# Designing a binder for a helical face of a DUF4168 protein

The target is a DUF4168 domain-containing protein from the bacterium Polaribacter; DUF marks a domain of unknown function.

Target sequence: MKKVVLLVFIVLISLSTYSQKRFETAAKTTVEKMQKVISISEAEAEAIYKVELNSNKKRAEVRKENAGNKTEIQALMKEINQDKFQEIRKIIGKKKFQEWSSFLKEERSKK

The site is built from helices. One long helix offers a greasy stripe (V4, L7, V8, I10, V11, L12, L15) that turns more polar towards S19 and R22. Beside it, R59, A60, R63 and K64 form a largely basic patch, and M77, K78 and N81 lie at the edge.

The binder is an 86-residue helical minibinder.

Starting design: DFKAIREAAKEFDDPEVVKIIEKIFYLYENIDDPKKAISIFEKMRSDAEKKLANGSSNKLAAKFAIMLLTLIISDLKIEDEALNDN

Folding the sequences together gives this model.
């Protein structure tokens, strides 16, 4: 009993570590793509990375907290993504944000 | 940390449990595509379920593998969905 509980606890901690790593990689990939599409400074890239990482973690949190409530999940995902884009617009400004948004719209249409 | 999981697993006094844990977390750390990882882990869970149903001599190891794989598959599915929402 005690040994099993300890092992489960350590497994849960380790799963959180691997999840964090995957969310970090996804955020880094988005920033690297953005750097190729628009001109952003190193400081802007770092700020955007933090916004993307936080958004990735929040979406996973919301899915865990609201499992089984598909309508609520969809509404919260929309809100989280809208907040993310507002934060990015504040960082890079209106013109660069419009360029990035246009790239994303075009990328989605190819699907 | 994979090292911490390996050390904790040794407390079970069951080398088959230790080997299963090491294999699962090695794959978890080294497969980049969550969809591929989920597919592999679902097959491993099915294999363990078959061993348990067939009266495997080490039922503890099979039950532990099923439990651990279920947790990892659930977590990977949530992660994959969260990243696809972006």
């Amino acid at each position: 009993m005690k040994k099993v509980v300890l092992l489960v606890f350590i497994v849960l901690i380790s799963l959180s570590t691997y999840s964090q790593k995957r969310f970090e990689t996804a955020a880094k990939t988005t920033v690297e793509k953005m750097q190729k599409v628009i001109s952003i400074s190193e400081a802007e890239a770092e700020a955007i990375y933090k916004v993307e990482l936080n958004s990735n973690k929040k979406r996973a949190e919301v899915r865990k907290e609201n499992a089984g409530n598909k309508t609520e999940i969809q509404a919260l995902m929309k809100e989280i993504n809208q907040d993310k884009f507002q934060e990015i617009r504040k960082i890079i400004g209106k013109k660069k944000f419009q360029e990035w948004s246009s790239f994303l719209k075009e990328e989605r249409s190819k699907k | 940390d994979f090292k911490a999981i390996r050390e904790a697993a040794k407390e079970f006094d069951d080398p088959e449990v230790v080997k299963i844990i090491e294999k699962i977390f090695y794959l978890y750390e080294n497969i980049d595509d969550p969809k591929k990882a989920i597919s592999i882990f679902e097959k491993m869970r099915s294999d363990a379920e078959k061993k348990l149903a067939n009266g495997s001599s080490n039922k503890l190891a099979a039950k532990f593998a099923i439990m651990l794989l279920t947790l990892i598959i659930s977590d990977l599915k949530i992660e994959d969905e969260a990243l696809n929402d972006n």

Helices 1, 2 and 4 make most of its modelled contacts. Every structure and binding outcome here is a computer estimate, not a laboratory measurement.

## The end of helix 4

What does A82L do? In the starting design, which is the first reference, A82 sits late in helix 4. It packs against the target's R59 and A60, and its backbone hydrogen-bonds to R59. The edit is predicted to diminish binding, so the reference stays. No reliable placement emerges for L82, so contacts cannot explain the result; leucine's extra bulk may be hard to fit in so close a spot.

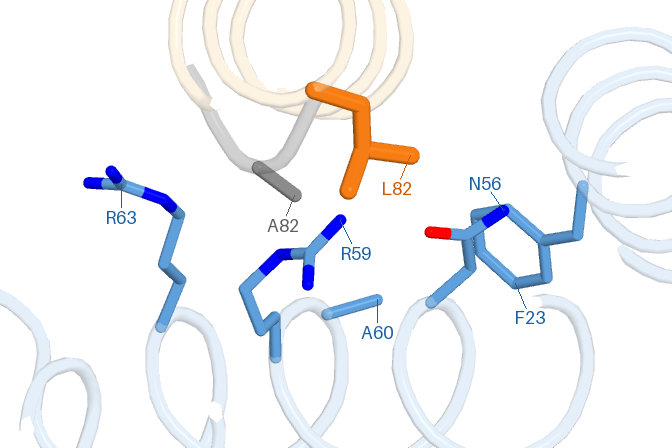
A82L, with the old side chain in gray, the new one in orange and target residues F23, N56, R59, A60 and R63 in blue. Here and below, any dashes link polar atoms that lie close in one sampled model; the discussion ignores those that don't recur across predictions.

What if F25I and L83E are made together? F25, on helix 2, packs on the target's V11, while L83, on helix 4, lies against F23, A26 and N56. The pair is predicted to diminish binding, and the reference stays. Again the model finds no trustworthy pose. Glutamate's charge probably suits F23 and A26 poorly, but the edits are not separated.

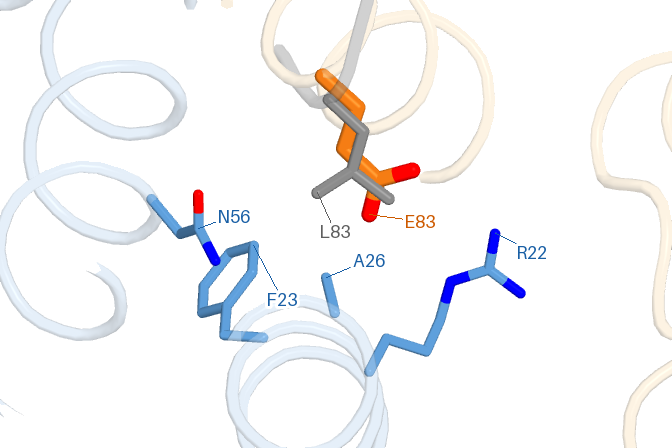
L83E near target residues R22, F23, A26 and N56.

## Around S19 and R22

Can a larger aromatic ring replace Y28, as in Y28W? Y28, on helix 2, packs on the target's L15, Y18 and R22 and hydrogen-bonds to R22 through both side chain and backbone. This edit is predicted to leave binding about unchanged, and the reference stays. W28 packs on S14, L15 and Y18 but loses the R22 bonds. Added nonpolar contact may offset the lost polar ones.

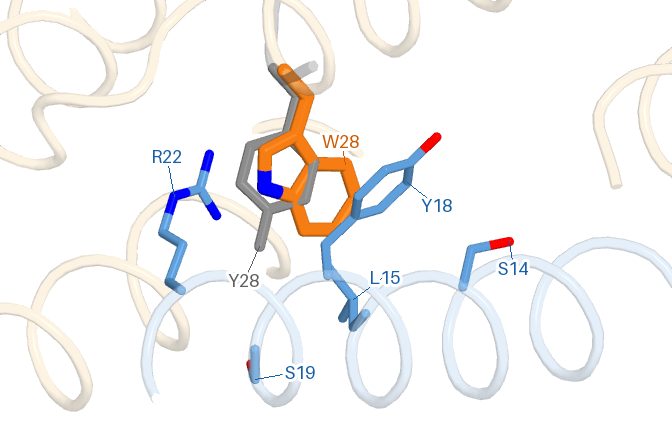
Y28W near target residues S14, L15, Y18, S19 and R22.

What does E79V change? E79, on helix 4, forms a salt bridge with the target's R22, hydrogen-bonds to S19 and packs on S19 and F23. The edit is predicted to boost binding by a large margin, and it enters the reference. V79 packs on S19, R22 and F23 without any polar bond. Perhaps a small nonpolar side chain suits F23 better than a charged one, enough to outweigh the lost salt bridge.

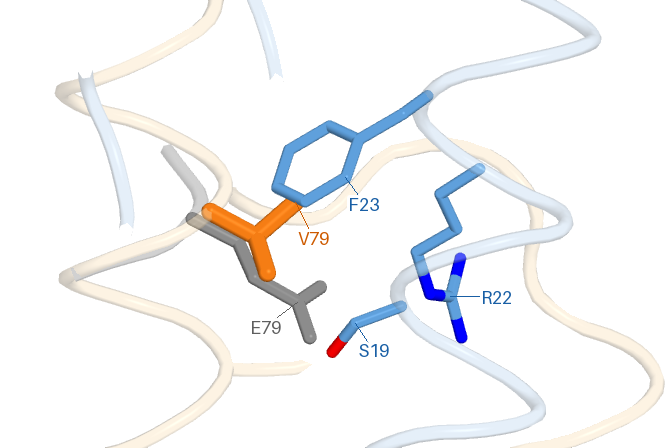
E79V near target residues S19, R22 and F23.

## The C-terminal tail

What about D32S together with D85W? D32, in a loop, hydrogen-bonds to the target's R22 through its backbone. D85, in the tail, forms a salt bridge with R63, packs on R59 and M77, and makes a backbone bond to N81. Together the edits are predicted to boost binding, and both are carried forward. S32 keeps its backbone bond, while W85 packs on Q74, M77, K78 and N81. The broad ring may gain from covering M77, though this design cannot divide the credit.

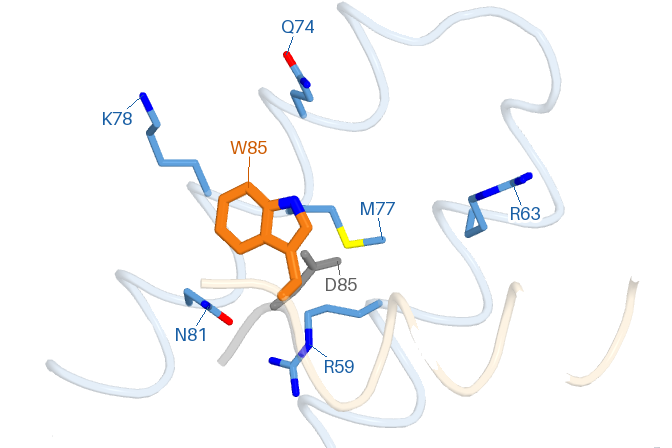
D85W near target residues R59, R63, Q74, M77, K78 and N81.

Would aspartate do as well in the new reference, in W85D with N86Q? W85 has the contacts just described, and its neighbor N86 merely comes near the target's R108. Binding is predicted to diminish, so W85 and N86 remain. D85 regains the salt bridge with R63 but touches little else except M77, and Q86 only comes near N81 and K84. Lost tryptophan packing is a plausible cause, although N86Q may contribute.

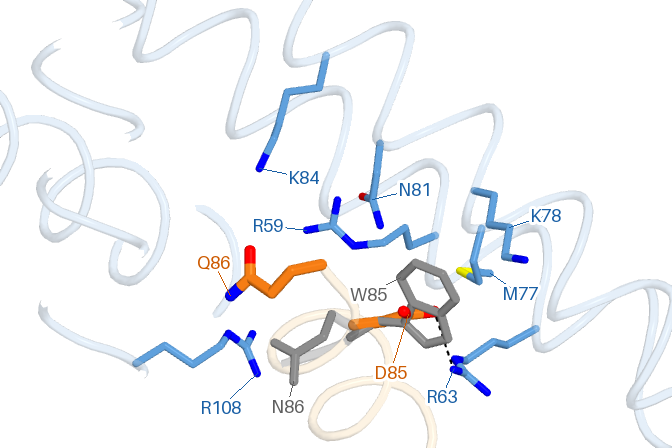
W85D and N86Q near target residues R59, R63, M77, K78, N81, K84 and R108.

What if only the tryptophan changes, to a small polar residue, in W85S? The old ring still packs on the target's Q74, M77, K78 and N81. Alone, this edit is predicted to diminish binding, and the reference keeps W85. S85 retains just a backbone bond to N81, and A82 loses its contact with F23. In this setting, the ring's nonpolar surface seems useful.

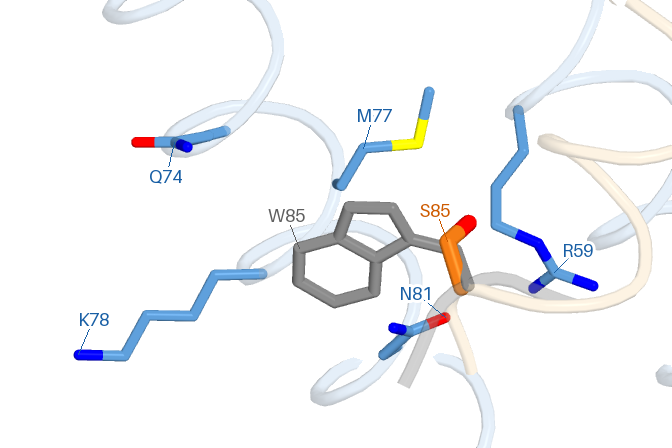
W85S near target residues R59, Q74, M77, K78 and N81.

## Across helices 4 and 2, and back to the tail

How does a charge fare at F64, in F64K? F64, on helix 4, packs on the target's L7. The edit is predicted to diminish binding severely, so F64 stays. K64 finds no steady partner. Elsewhere E11 loses its contacts with K3, and F12 moves from V4 to L6. A charged side chain is likely a poor match for this greasy stretch.

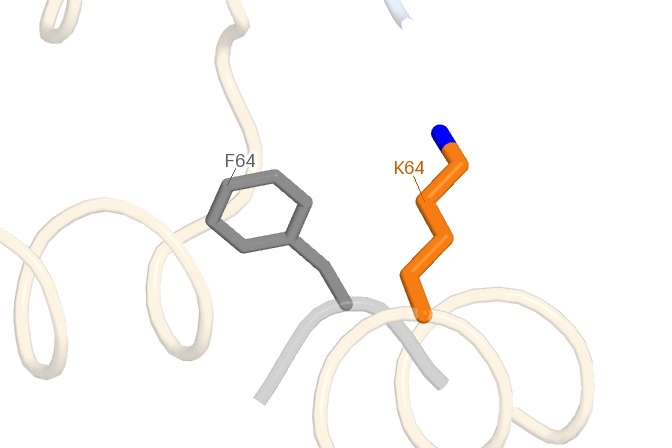
F64K, with the old binder laid onto the new pose and no target residue close enough to be drawn.

Can position 28 do without an aromatic ring, as in Y28L? In the current reference, Y28 packs on the target's L15 and Y18, with a backbone bond to R22. The swap is predicted to boost binding, and L28 joins the reference. It packs on S14, L15 and Y18, while nearby F25 gains I10 and S14. The backbone bond goes, as do some helix 1 contacts. A compact aliphatic side chain may simply suit this nonpolar spot better.

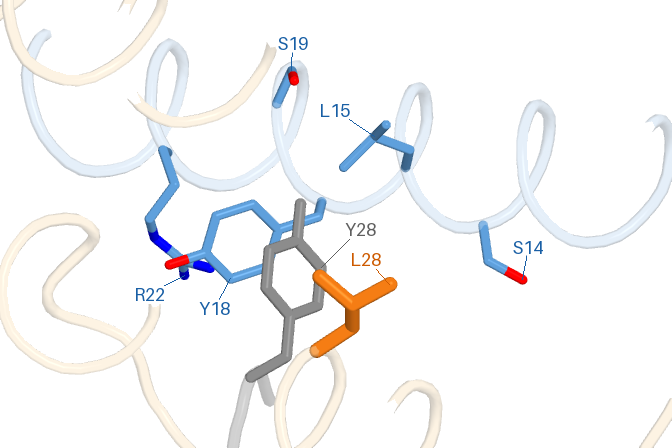
Y28L near target residues S14, L15, Y18, S19 and R22.

Does W85S behave the same way now that L28 is present? W85 packs on the target's M77, K78 and N81. This time the edit is predicted to leave binding roughly level, and the reference still keeps W85. S85 again has its backbone bond to N81, while I78 loses R63. The value of the ring thus appears to depend on the rest of the design; the contacts do not show why.

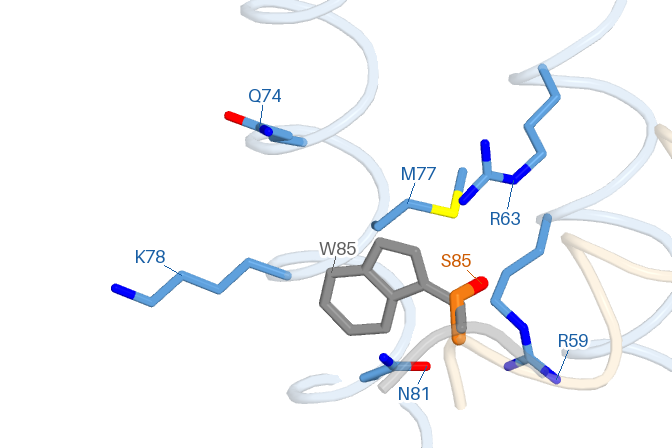
W85S near target residues R59, R63, Q74, M77, K78 and N81.

## Helix 1 and its neighbors

What happens when I5 is trimmed in I5A? I5, near the start of helix 1, packs on the target's L7 and I10. The edit is predicted to boost binding, and A5 is carried forward. A5 touches only I10, and F25 loses V11 and S14. Fewer contacts do not explain a gain; one possibility is that the smaller side chain eases crowding.

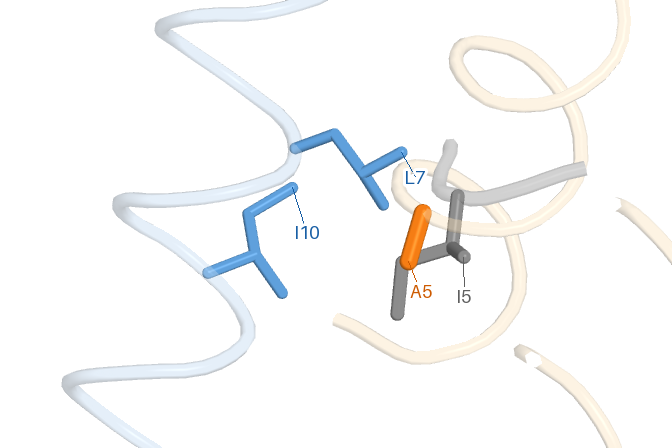
I5A near target residues L7 and I10.

Can larger side chains reach further in A9M with D33W? A9, on helix 1, only comes near the target's L7, and D33, in a loop, only nears Y18. Together they are predicted to diminish binding, and neither is kept. M9 and W33 come no closer to a firm contact, while A8 gives up K3 and L7 for L6 and F64 loses L7. The added bulk may disturb its surroundings, but the two edits cannot be told apart.

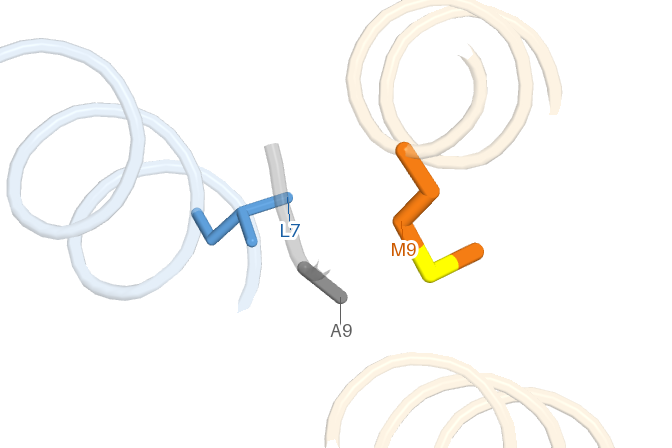
A9M near target residue L7, with the old binder laid onto the new pose.

What do polar side chains do in A5H with L28E? A5 packs on the target's I10, and L28 on S14, L15 and Y18. The pair is predicted to diminish binding, leaving the reference as it was. H5 has no steady contact. E28 hydrogen-bonds to S14 and packs on S14 and T17, but gives up L15 and Y18. That trade of nonpolar packing for polarity may be costly, though H5 may share the blame.

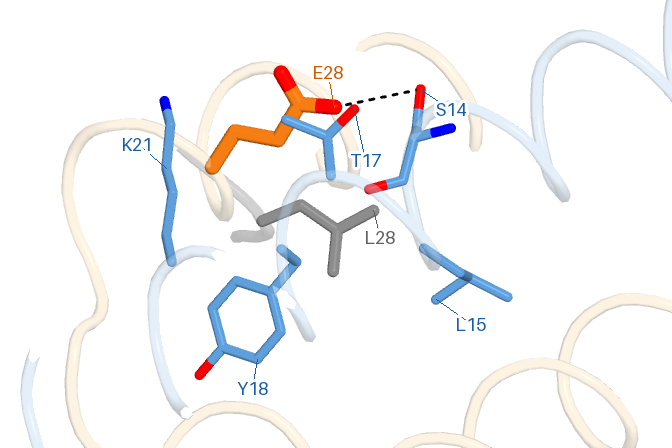
L28E near target residues S14, L15, T17, Y18 and K21.

What about two helix 4 edits, F64R and D75W? F64 now packs on the target's V4, L7 and V8, and D75 forms a salt bridge with K64. Their combination is predicted to diminish binding, so both old residues stay. R64 only skirts V4. W75 packs on L12, L15 and S16 and hydrogen-bonds to S19 and the backbone of L15, yet these gains do not rescue the design. Arginine's charge among nonpolar residues is a likely cost, but the lost salt bridge may matter too.

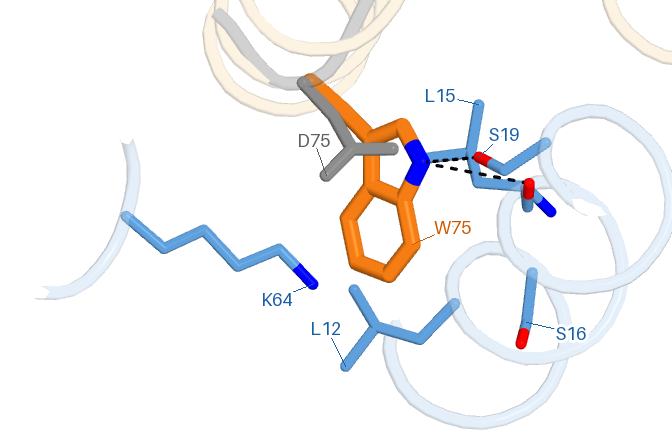
D75W near target residues L12, L15, S16, S19 and K64.

## The middle of the binding face

Do aromatic rings fit in L28W with L83Y? L28 packs on the target's S14, L15 and Y18; L83 packs on R22, F23 and N56. Binding is predicted to diminish strongly, and both leucines stay. The model offers no dependable pose, so contacts give no explanation. Extra bulk is one suspect, with no way to say at which position.

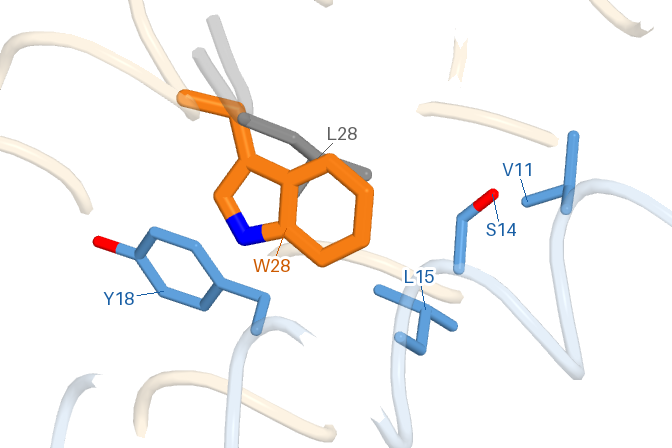
L28W near target residues V11, S14, L15 and Y18.

What do S32G and L68K do together? S32's backbone hydrogen-bonds to the target's Y18 and R22, while L68, on helix 4, packs on V11. The pair is predicted to diminish binding sharply, and the reference holds. No convincing pose appears. Lysine's charge is probably unwelcome beside V11, though glycine's effect remains unknown.

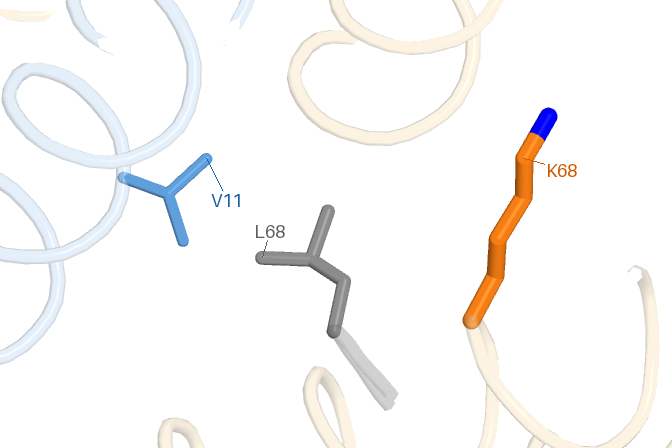
L68K near target residue V11, with the variant laid onto the earlier design's pose.

Can small polar groups be added in A5S with F25Y? A5 and F25 both pack on the target's I10. The combination is predicted to diminish binding, and neither edit is kept. S5 loses steady contact, while Y25 packs on I10 and S14. A8 loses K3 and L7, and F64 loses L7. Added polarity may fit this greasy area poorly, but the edits are not separated.

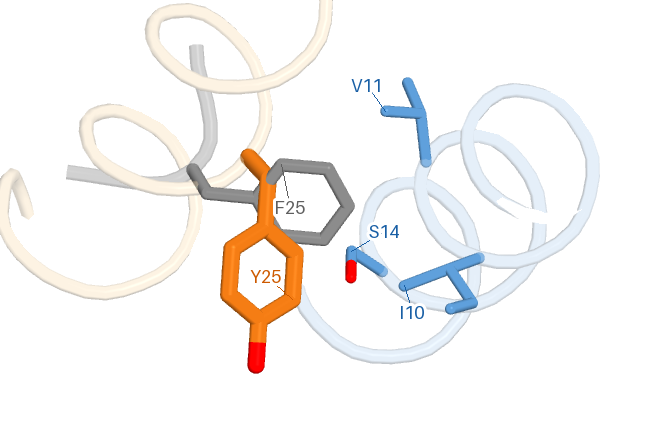
F25Y near target residues I10, V11 and S14.

## What this target wants from a binder

The best design overall is therefore the last reference, carrying I5A, Y28L, D32S, E79V and D85W. It is predicted to bind far better than the starting design.

Final design: DFKAAREAAKEFDDPEVVKIIEKIFYLLENISDPKKAISIFEKMRSDAEKKLANGSSNKLAAKFAIMLLTLIISDLKIVDEALNWN

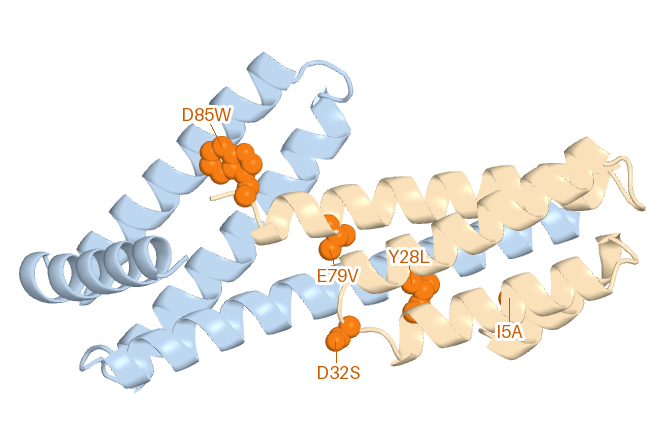
The whole final complex, with the target in pale blue, the binder in pale orange and the side chains that differ from the start as orange spheres.

The predictions favor a nonpolar core. F64 should stay aromatic and uncharged: lysine alone does severe harm, and arginine also fails, though alongside D75W. L68 and L83 look best left as leucine, but every edit there came with another.

At position 28, leucine is favored over tyrosine. Tryptophan merely matches tyrosine in the starting design, and both glutamate and tryptophan do poorly in pairs made after leucine is in place. Position 79 favors valine over glutamate, even at the price of a salt bridge with the target's R22. Position 5 favors small, nonpolar alanine over isoleucine; histidine and serine fare worse, but only in company.

At the edge, A82 should stay small. W85 can cover M77 and its neighbors, yet its advantage over serine vanishes in one later setting, so it is helpful rather than essential. Charged residues still have a place where they face opposite charges, as D75 does with K64 and E81 with R63, although neither pairing is tested alone. Avoid placing charge against the greasy stripe, adding bulk where space is tight, or judging an edit by its number of contacts alone.